The target is a head-tail adaptor protein, a kind of protein that helps join the capsid of a bacteriophage to its tail. The site considered here spans several strands and the loops and short helices beside them, and mixes aromatic side chains with polar and charged ones. The binder is a nanobody, and both chains are numbered sequentially rather than by an antibody scheme.

Target sequence: MTNTLNGWEVPLTLKRIKQSIIDGDSVKTEEIINFQGVFQPLRDDQLQFKPEGQRSWSWYWIHAKAGTLNLQTQDKIEFQGTRYKVMSVKDYSLYGYIEYQVILDYE

Starting nanobody: DVQLQESGGGSVQAGGSLTLSCTASGLTYGLYVTGWYRQAPGKERELIATISNIGDINYKDSVQGRFIITRDNTGDNTKSTVTLQMNRLKPEDTAVYYCNTLNLGYGRETWGQGTRVTVSS

In silico complex, binder last:
């Protein structure tokens, strides 16, 4: 992937389902937030540390600048028409970033 | 493996300046953040400045405006030099200064051995 000076980052979209009660009915709404992040696949030497049943999944990390938004596990991220699911969050905010590990979401 | 070499420490009178350097070698593909920490006698090590290989910079409030962190990335993707220019030094800046580099993709930190800075009044 070729990037500009700021452009290790790519455009990403958070799609989060929120539930609320309106007139006694459960209603689902979709929160859509666009953000920038560094999106990279996990390498083979990182995959070997995953549980055996998860090593064949398509794993990626996203690094986003701290303070821009707070993704949670199970959040859905779209990139170039493909959906990914957040599996873990690691706080590197002392270094200015939050790291998310995501998998390709086949739902 | 990543290796770090620090230099530039020494003694200076209050109000003076010093420049610390941290040269990293063995860098691989990925997002890296280089940070300067310091540890004064009897105190915990504290992070004071960071710079990423894509240019994002953060400072602790106590050094903001006095210290300048910069990065020189030559044409060799496996090496980087990060510089901390320390201006208007105060006796409370006396500490051992450490650089570290964090590869965010691996979560792996590499630490320098430290360089001593002494600021006398």
């Amino acid at each position: 992937m070729t990037n500009t000076l700021n452009g290790w980052e790519v455009p990403l979209t958070l799609k989060r389902i929120k539930q609320s009660i309106i007139d006694g009915d459960s209603v689902k709404t979709e929160e859509i937030i666009n953000f920038q992040g560094v999106f990279q696949p996990l390498r083979d030497d990182q995959l070997q540390f995953k549980p055996e049943g998860q090593r064949s999944w398509s794993w990626y990390w996203i690094h986003a600048k701290a303070g821009t938004l707070n993704l949670q596990t199970q959040d859905k991220i779209e990139f170039q028409g493909t959906r990914y699911k957040v599996m873990s969050v690691k706080d590197y905010s002392l270094y200015g970033y939050i790291e998310y590990q995501v998998i390709l979401d086949y739902e | 493996d990543v290796q770090l070499q620090e230099s530039g420490g020494g003694s200076v009178q209050a109000g003076g300046s010093l420049t610390l350097s941290c040269t990293a070698s063995g860098l691989t593909y990925g997002l890296y953040v280089t940070g300067w920490y310091r540890q004064a006698p009897g105190k915990e090590r504290e992070l004071i400045a960071t710079i990423s290989n894509i240019g994002d910079i953060n400072y602790k409030d106590s050094v903001q405006g006095r210290f300048i962190i910069t990065r020189d990335n030559t044409g060799d993707n496996t090496k980087s030099t990060v510089t901390l220019q320390m201006n208007r030094l105060k006796p409370e800046d006396t500490a051992v200064y450490y650089c570290n580099t964090l590869n965010l993709g691996y979560g792996r930190e590499t630490w320098g051995q430290g360089t001593r800075v002494t600021v006398s009044s």

All structures and outcomes below are computed, with each effect judged at a modelled interface rather than measured.

In the starting model, the nanobody's CDR1 lies against target Trp8, His63, Tyr95 and Tyr97. CDR2 meets Trp8, Lys65 and Tyr97, while CDR3 reaches from the target's tyrosines across to Arg43 and Gln46. Each step mutates the running best, initially this design, and is compared with it. Mutated residues always belong to the binder.

## Step 1: Ser52Gly + Tyr106Ile

Ser52 in CDR2 hydrogen-bonds to target Tyr97 and rests against it. Tyr106 in CDR3 hydrogen-bonds to target Arg43 and Asp45 and lies against Arg43 and Gln46. Replacing them with glycine and isoleucine is predicted to destabilize the complex. The variant cannot be placed reliably. Both mutations remove a hydroxyl, a plausible cost, but their effects cannot be separated.

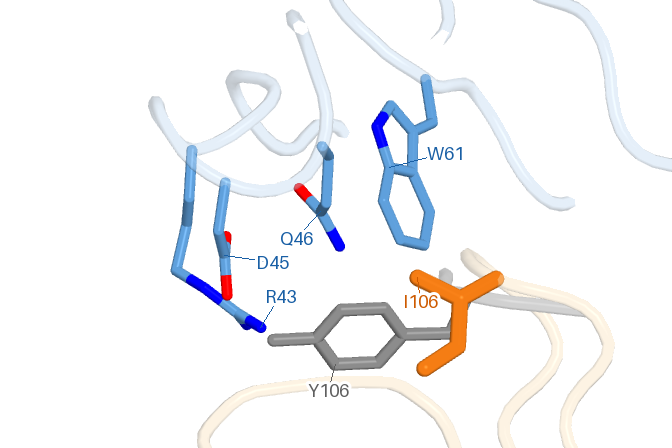
Tyr106Ile near target Arg43, Asp45, Gln46 and Trp61, with the old side chain in gray, the new one in orange and target residues in blue. Here and below, any dashes link polar atoms that lie close in one sampled model; the description keeps to bonds found in a majority of the models.

## Step 2: Ile54Gln + Gly105Gln

Ile54 in CDR2 touches target Trp8, and the backbone of Gly105 in CDR3 hydrogen-bonds to target Gln46. With glutamine at both positions, predicted engagement fades. No dependable binding mode emerges. The pair may weaken a hydrophobic contact, or constrain a backbone that needs glycine's freedom.

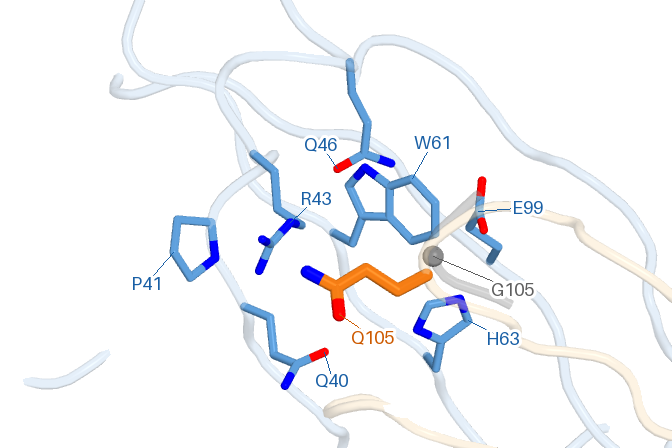
Gly105Gln among target Gln40, Arg43, Gln46, Trp61 and His63.

## Step 3: Leu31Thr

Leu31 in CDR1 sits against target His63 and Tyr97. Changing it to the smaller, more polar threonine seems to hurt predicted binding, and the starting design remains the running best. The variant's position is uncertain. In this background, threonine may fail to replace the packing that leucine supplies.

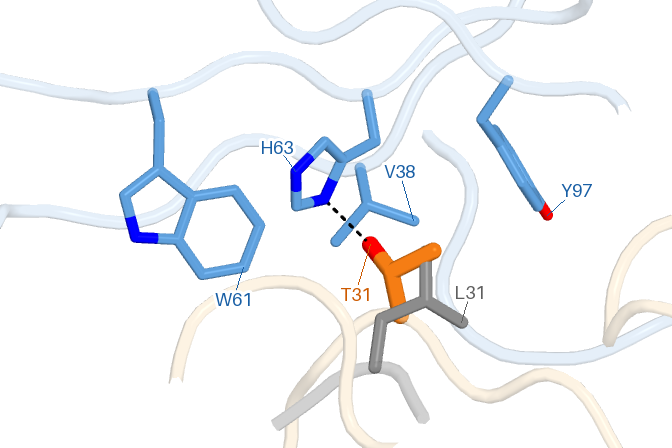
Leu31Thr beside target Val38, Trp61, His63 and Tyr97.

## Step 4: Tyr29Asn + Leu31Thr + Arg108Glu

In CDR1, Tyr29 rests on target Trp8 and Leu31 on His63 and Tyr97. Arg108 in CDR3 has no persistent partner. If all three mutations are applied, binding is predicted to go up, and this variant becomes the running best.

Asn29 keeps the Trp8 contact and hydrogen-bonds to target Gln40. Thr31 retains leucine's neighbors and adds a hydrogen bond to His63. Glu108 forms a salt bridge with target Arg43, placing a complementary charge where there was a like one. The nanobody also shifts: its CDR2 gains contacts with target Leu5, Asn6 and Gly96, while framework residues Tyr37 and Leu47 release target Tyr95 and Leu94. Since Leu31Thr alone scores a predicted loss, its value probably depends on its companions or the new orientation. No single mutation can take the credit.

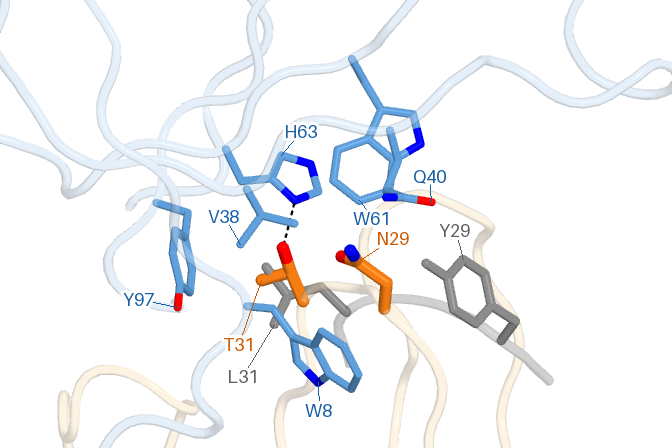
Leu31Thr and Tyr29Asn with target Trp8, Gln40, His63 and Tyr97.

## Step 5: Thr31Val + Leu102Ile + Leu104Ile

Thr31 hydrogen-bonds to target His63. In CDR3, Leu102 touches target Tyr95, and Leu104 nestles among His63, Tyr92, Tyr95 and Tyr97. These conservative-looking mutations are predicted to destabilize the complex severely. The model finds no convincing arrangement. Valine lacks threonine's hydroxyl, and isoleucine branches closer to the backbone than leucine, so either lost bonding or altered shape could be responsible.

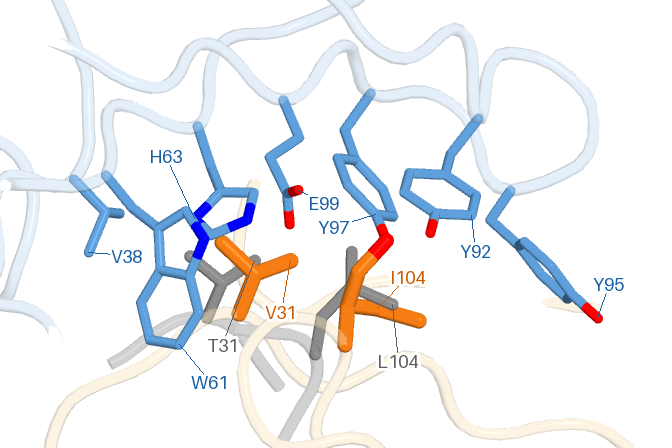
Thr31Val and Leu104Ile with target His63, Tyr92, Tyr95 and Tyr97.

## Step 6: Thr31Leu + Ile54Thr

Thr31 contacts target His63 and Tyr97, while Ile54 now lies against Leu5, Lys65 and Tyr97. With leucine restored at 31 and threonine at 54, modelled engagement weakens. The variant has no well-defined placement. It gives up the means to hydrogen-bond from side chain 31 and reduces nonpolar surface at 54, and either may matter.

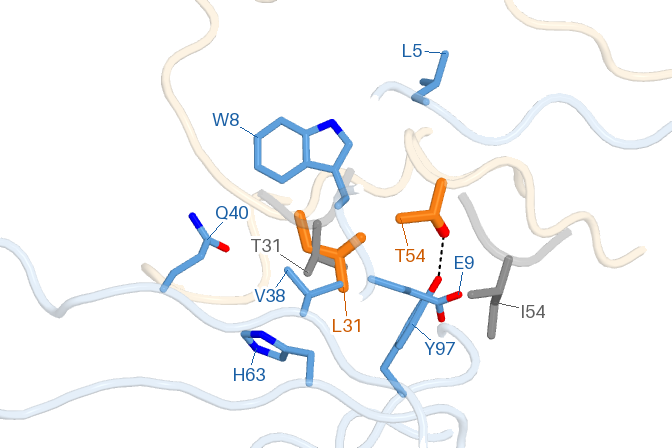
Thr31Leu and Ile54Thr near target Leu5, Trp8, His63 and Tyr97.

## Step 7: Ile54Ser + Tyr106Ser

Ile54 covers target Leu5, Lys65 and Tyr97. Tyr106 now hydrogen-bonds to the backbone of target Pro41 and leans on Arg43, Gln46 and Trp61. Shrinking both to serine seems to hurt predicted binding greatly. No trustworthy complex results, perhaps because much packing surface disappears from two loops at once.

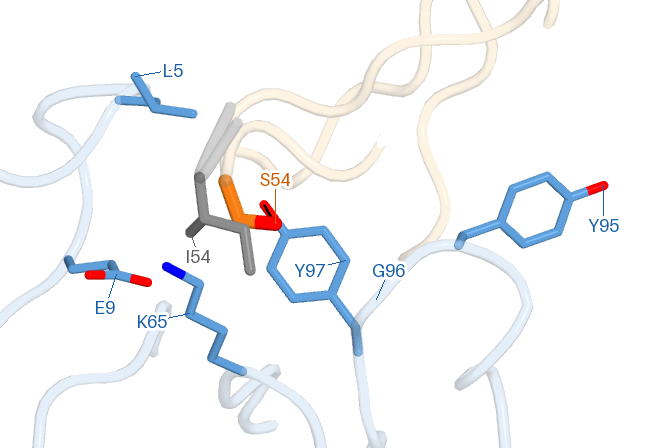
Ile54Ser near target Leu5, Lys65, Gly96 and Tyr97.

## Step 8: Asp56Tyr

Asp56 in CDR2 touches target Gly96 and hydrogen-bonds to its backbone, having lost its original salt bridge to Lys65. If tyrosine replaces it, binding is expected to rise, and the mutation joins the running best.

Tyr56 lies against target Tyr95 and Gly96, and binder Asn58 gains a contact with target Leu94. Glycine leaves the backbone exposed to a flat ring, and this broader packing probably outweighs the lost hydrogen bond. Removing an unpaired charge from the interface may also help.

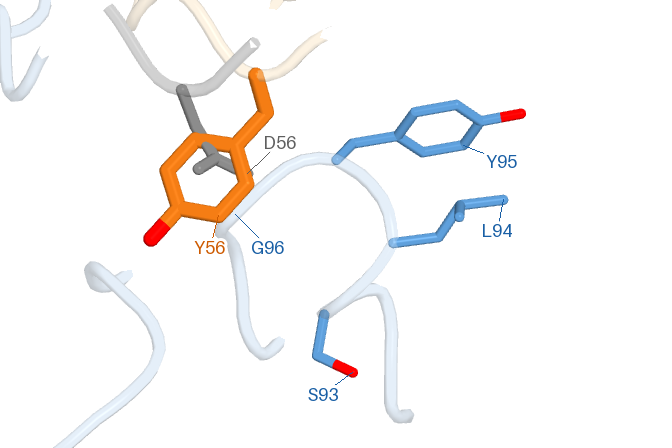
Asp56Tyr beside target Ser93, Leu94, Tyr95 and Gly96.

## Step 9: Ser52Pro + Leu104Phe

Ser52 now touches target Tyr95 and hydrogen-bonds to its backbone, and Leu104 sits among His63, Tyr92 and Tyr95. The predicted outcome of this pair is a strongly destabilized complex. The binding geometry is unresolved. Proline cannot donate a hydrogen bond and may distort CDR2, while phenylalanine may be too bulky for the space between the target's rings.

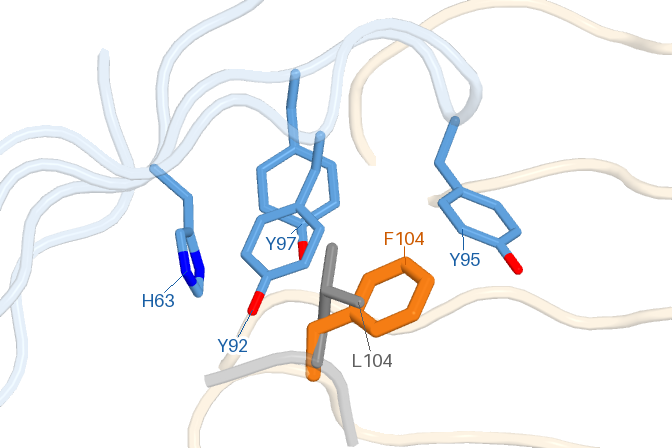
Leu104Phe among target His63, Tyr92, Tyr95 and Tyr97.

## Step 10: Asn53Tyr + Asn58Asp + Tyr106Asp

In CDR2, Asn53 hydrogen-bonds to target Tyr97 and Asn58 to the backbone of Leu94. Tyr106 holds its place by target Pro41, Arg43 and Trp61. This variant's predicted engagement falls sharply, and it cannot be positioned with confidence. Every mutation disturbs a hydrogen-bonding residue, and any attraction between Asp106 and target Arg43 appears insufficient to compensate.

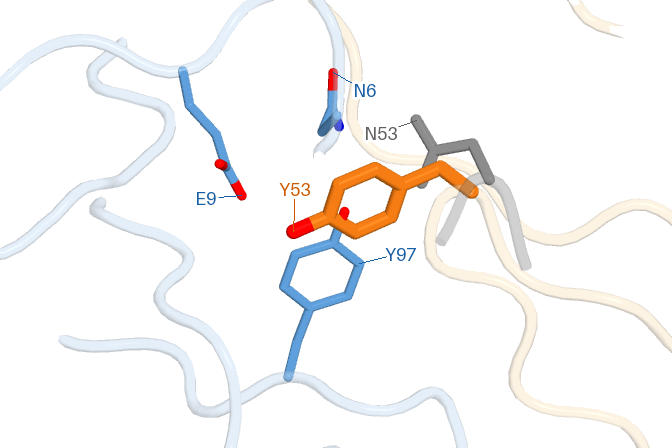
Asn53Tyr, laid onto the earlier design's pose, near target Asn6, Glu9 and Tyr97.

## Step 11: Tyr106Ser

Tyr106 spans target Arg43, Gln46 and Trp61 and bonds to the Pro41 backbone. The change to serine, made alone, seems to do major harm to predicted binding. No reliable model of the complex remains. Serine keeps a hydroxyl but lacks the ring that provides both reach and packing, which suggests that this loss could also account for much of step 7.

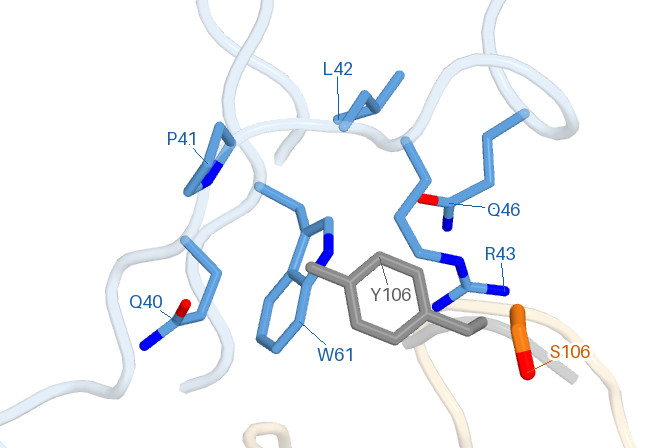
Tyr106Ser with target Pro41, Arg43, Gln46 and Trp61.

## Step 12: Gly30Asp + Thr31Lys + Leu104Glu

The backbone of Gly30 in CDR1 hydrogen-bonds to target Asn6. Thr31 and Leu104 both meet target His63 and neighboring tyrosines. If these three become charged, binding is predicted to drop steeply. The variant finds no clear seat on the target. Burying charges against a largely aromatic surface is probably costly, though the individual contributions are unknown.

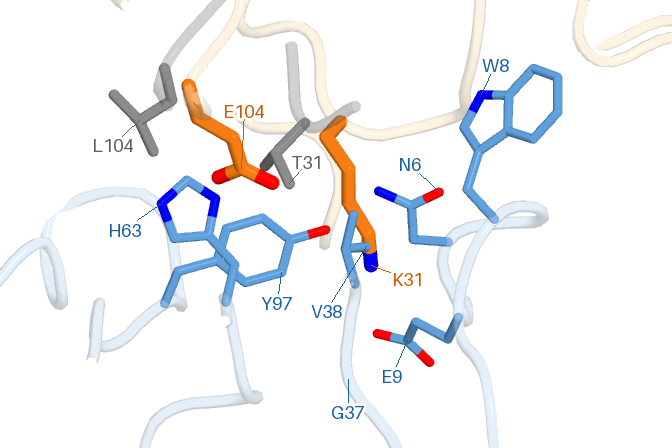
Leu104Glu and Thr31Lys, laid onto the earlier design's pose, near target Trp8, Val38, His63 and Tyr97.

## Step 13: Ile54Leu + Gly55Asp

Ile54 at this point touches target Thr4, Leu5, Asn6, Gly96 and Tyr97, whereas its neighbor Gly55 has no lasting contact. The pair is predicted to stabilize the complex, and both mutations are carried forward.

Leu54 settles against target Lys65, Gly96 and Tyr97, Asp55 only grazes Asn3, and binder Asn53 loses its hydrogen bond to Tyr97. These contacts do not readily explain the gain. Leucine may fit better, or aspartate may favor a useful loop conformation.

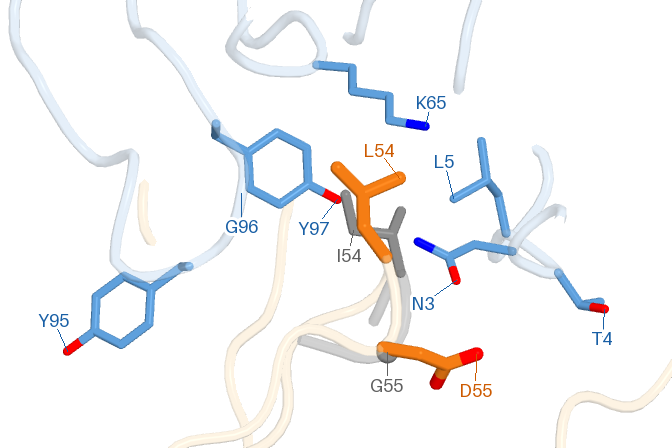
Ile54Leu and Gly55Asp with target Asn3, Leu5, Lys65, Gly96 and Tyr97.

## Step 14: Leu54Phe

Leu54 rests on target Lys65, Gly96 and Tyr97. With phenylalanine in its place, predicted engagement fades markedly.

The ring reaches target Leu5, Glu9, His63 and Ala64 as well as Lys65 and Tyr97. However, binder Ser52 loses both its packing and its hydrogen bond with target Tyr95, and Asn58 no longer packs against Leu94. The larger side chain probably pries CDR2 away from these anchors, so wider contact at one position comes at the loop's expense.

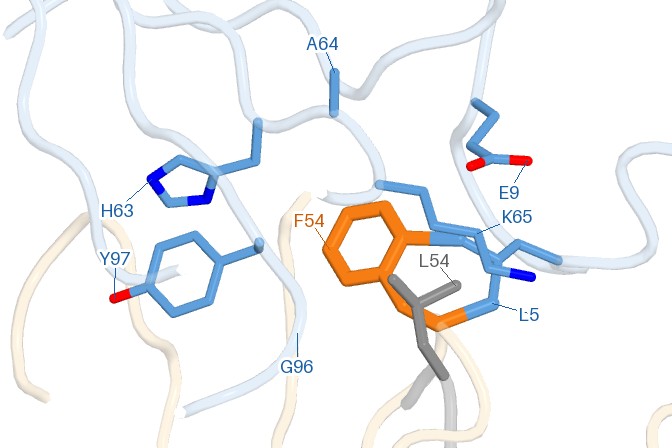
Leu54Phe among target Leu5, Glu9, His63, Ala64, Lys65 and Tyr97.

## Step 15: Leu27Arg + Leu54Gln + Leu104Ile

Leu27 in CDR1 only brushes target Trp8. Leu54 meets Lys65, Gly96 and Tyr97, and Leu104 meets His63, Tyr92 and Tyr95. Together these changes seem to hurt predicted binding considerably.

Arg27 remains peripheral and Ile104 keeps the same partners. Gln54 hydrogen-bonds to target Glu9 and keeps Tyr97, but leaves Lys65 and Gly96. Despite new contacts elsewhere, binder Ser52 and Asn58 again lose their packing on target Tyr95 and Leu94. This suggests a displaced CDR2, although a poorer fit at 104 cannot be excluded.

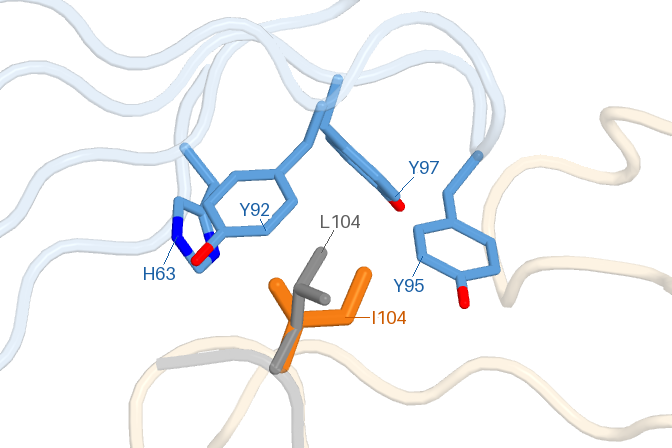
Leu104Ile with target His63, Tyr92, Tyr95 and Tyr97.

## Step 16: Leu54Lys + Tyr56Trp + Tyr106Phe

Leu54 and Tyr56 both touch target Gly96, the former beside Lys65 and the latter beside Tyr95. Tyr106 bonds to the Pro41 backbone. If these mutations are applied, binding is expected to fall a long way. The resulting placement is too uncertain to interpret. Possible causes include a positive charge near target Lys65, an oversized ring at 56 and the missing hydroxyl at 106.

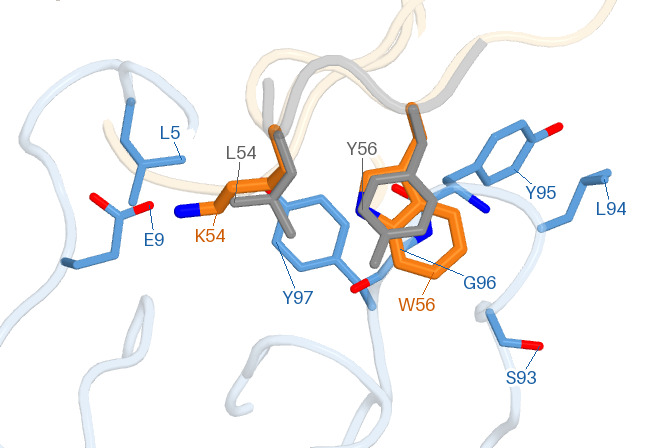
Tyr56Trp and Leu54Lys, laid onto the earlier design's pose, near target Glu9, Leu94, Tyr95, Gly96 and Tyr97.

## Step 17: Asn29Phe + Tyr106Phe + Glu108Asp

Asn29 hydrogen-bonds to target Gln40, Tyr106 hydrogen-bonds to the Pro41 backbone, and Glu108 pairs with Arg43. The computed outcome of this combination is a much less stable complex.

Asp108 preserves the salt bridge. Phe29 touches target Trp8, Phe39 and Gln40, and Phe106 touches Gln40 and Arg43, but both hydrogen bonds vanish, as does the packing of 106 against Gln46 and Trp61. The nanobody shifts and CDR2 loosens from target Tyr95 and Gly96. The lost polar groups may have helped fix its orientation.

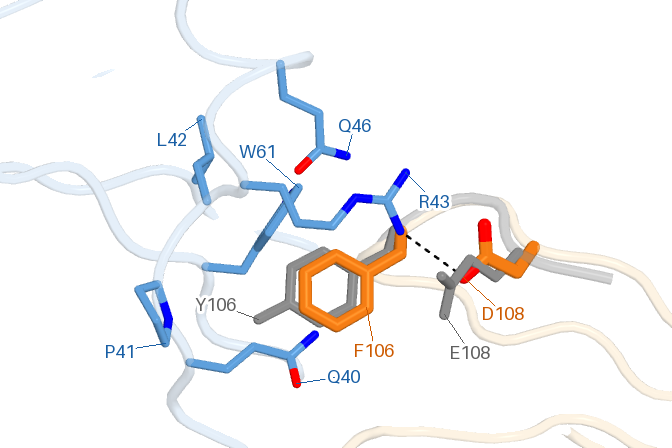
Tyr106Phe and Glu108Asp with target Gln40, Pro41, Arg43, Gln46 and Trp61.

## The resulting design

The best design overall comes from step 13 and carries Tyr29Asn + Leu31Thr + Ile54Leu + Gly55Asp + Asp56Tyr + Arg108Glu. It is predicted to bind far better than the starting nanobody, although its interface is modelled with only moderate confidence.

Final nanobody: DVQLQESGGGSVQAGGSLTLSCTASGLTNGTYVTGWYRQAPGKERELIATISNLDYINYKDSVQGRFIITRDNTGDNTKSTVTLQMNRLKPEDTAVYYCNTLNLGYGEETWGQGTRVTVSS

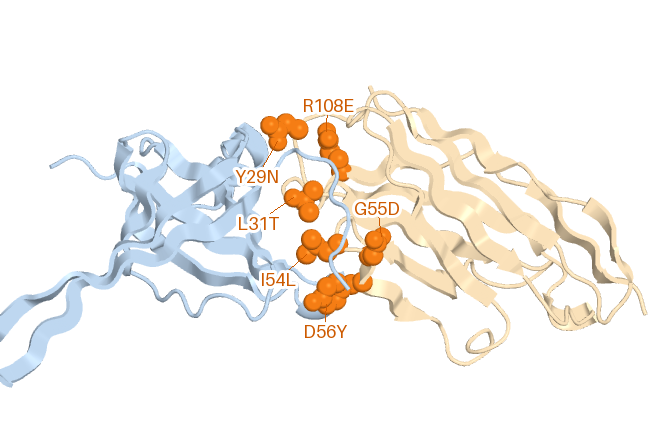
The whole final complex, with the target in pale blue, the binder in pale orange and side chains that differ from the start as orange spheres.

## What the target wants

The predictions favor a binder that covers the target's His63, Tyr92, Tyr95 and Tyr97 with uncharged side chains of moderate size: threonine at 31, able to bond to His63, and leucine at 54 and 104. They favor tyrosine at 56, over target Tyr95 and Gly96, with Ser52 and Asn58 bonding to the nearby target backbone. Across the site, they favor Tyr106 for both its ring and its reach to Pro41, with Gly105 bonding to target Gln46. Asn29 facing target Gln40 and an acidic residue at 108 facing Arg43 complete the pattern, though these were gained together with Thr31.

The clearest things to avoid, each tested alone, are shrinking Tyr106 to serine and enlarging Leu54 to phenylalanine. Combined mutations also argue, less directly, against charges at 31 and 104, polar residues at 54, and the loss of hydrogen-bonding groups at 29, 52 and 106.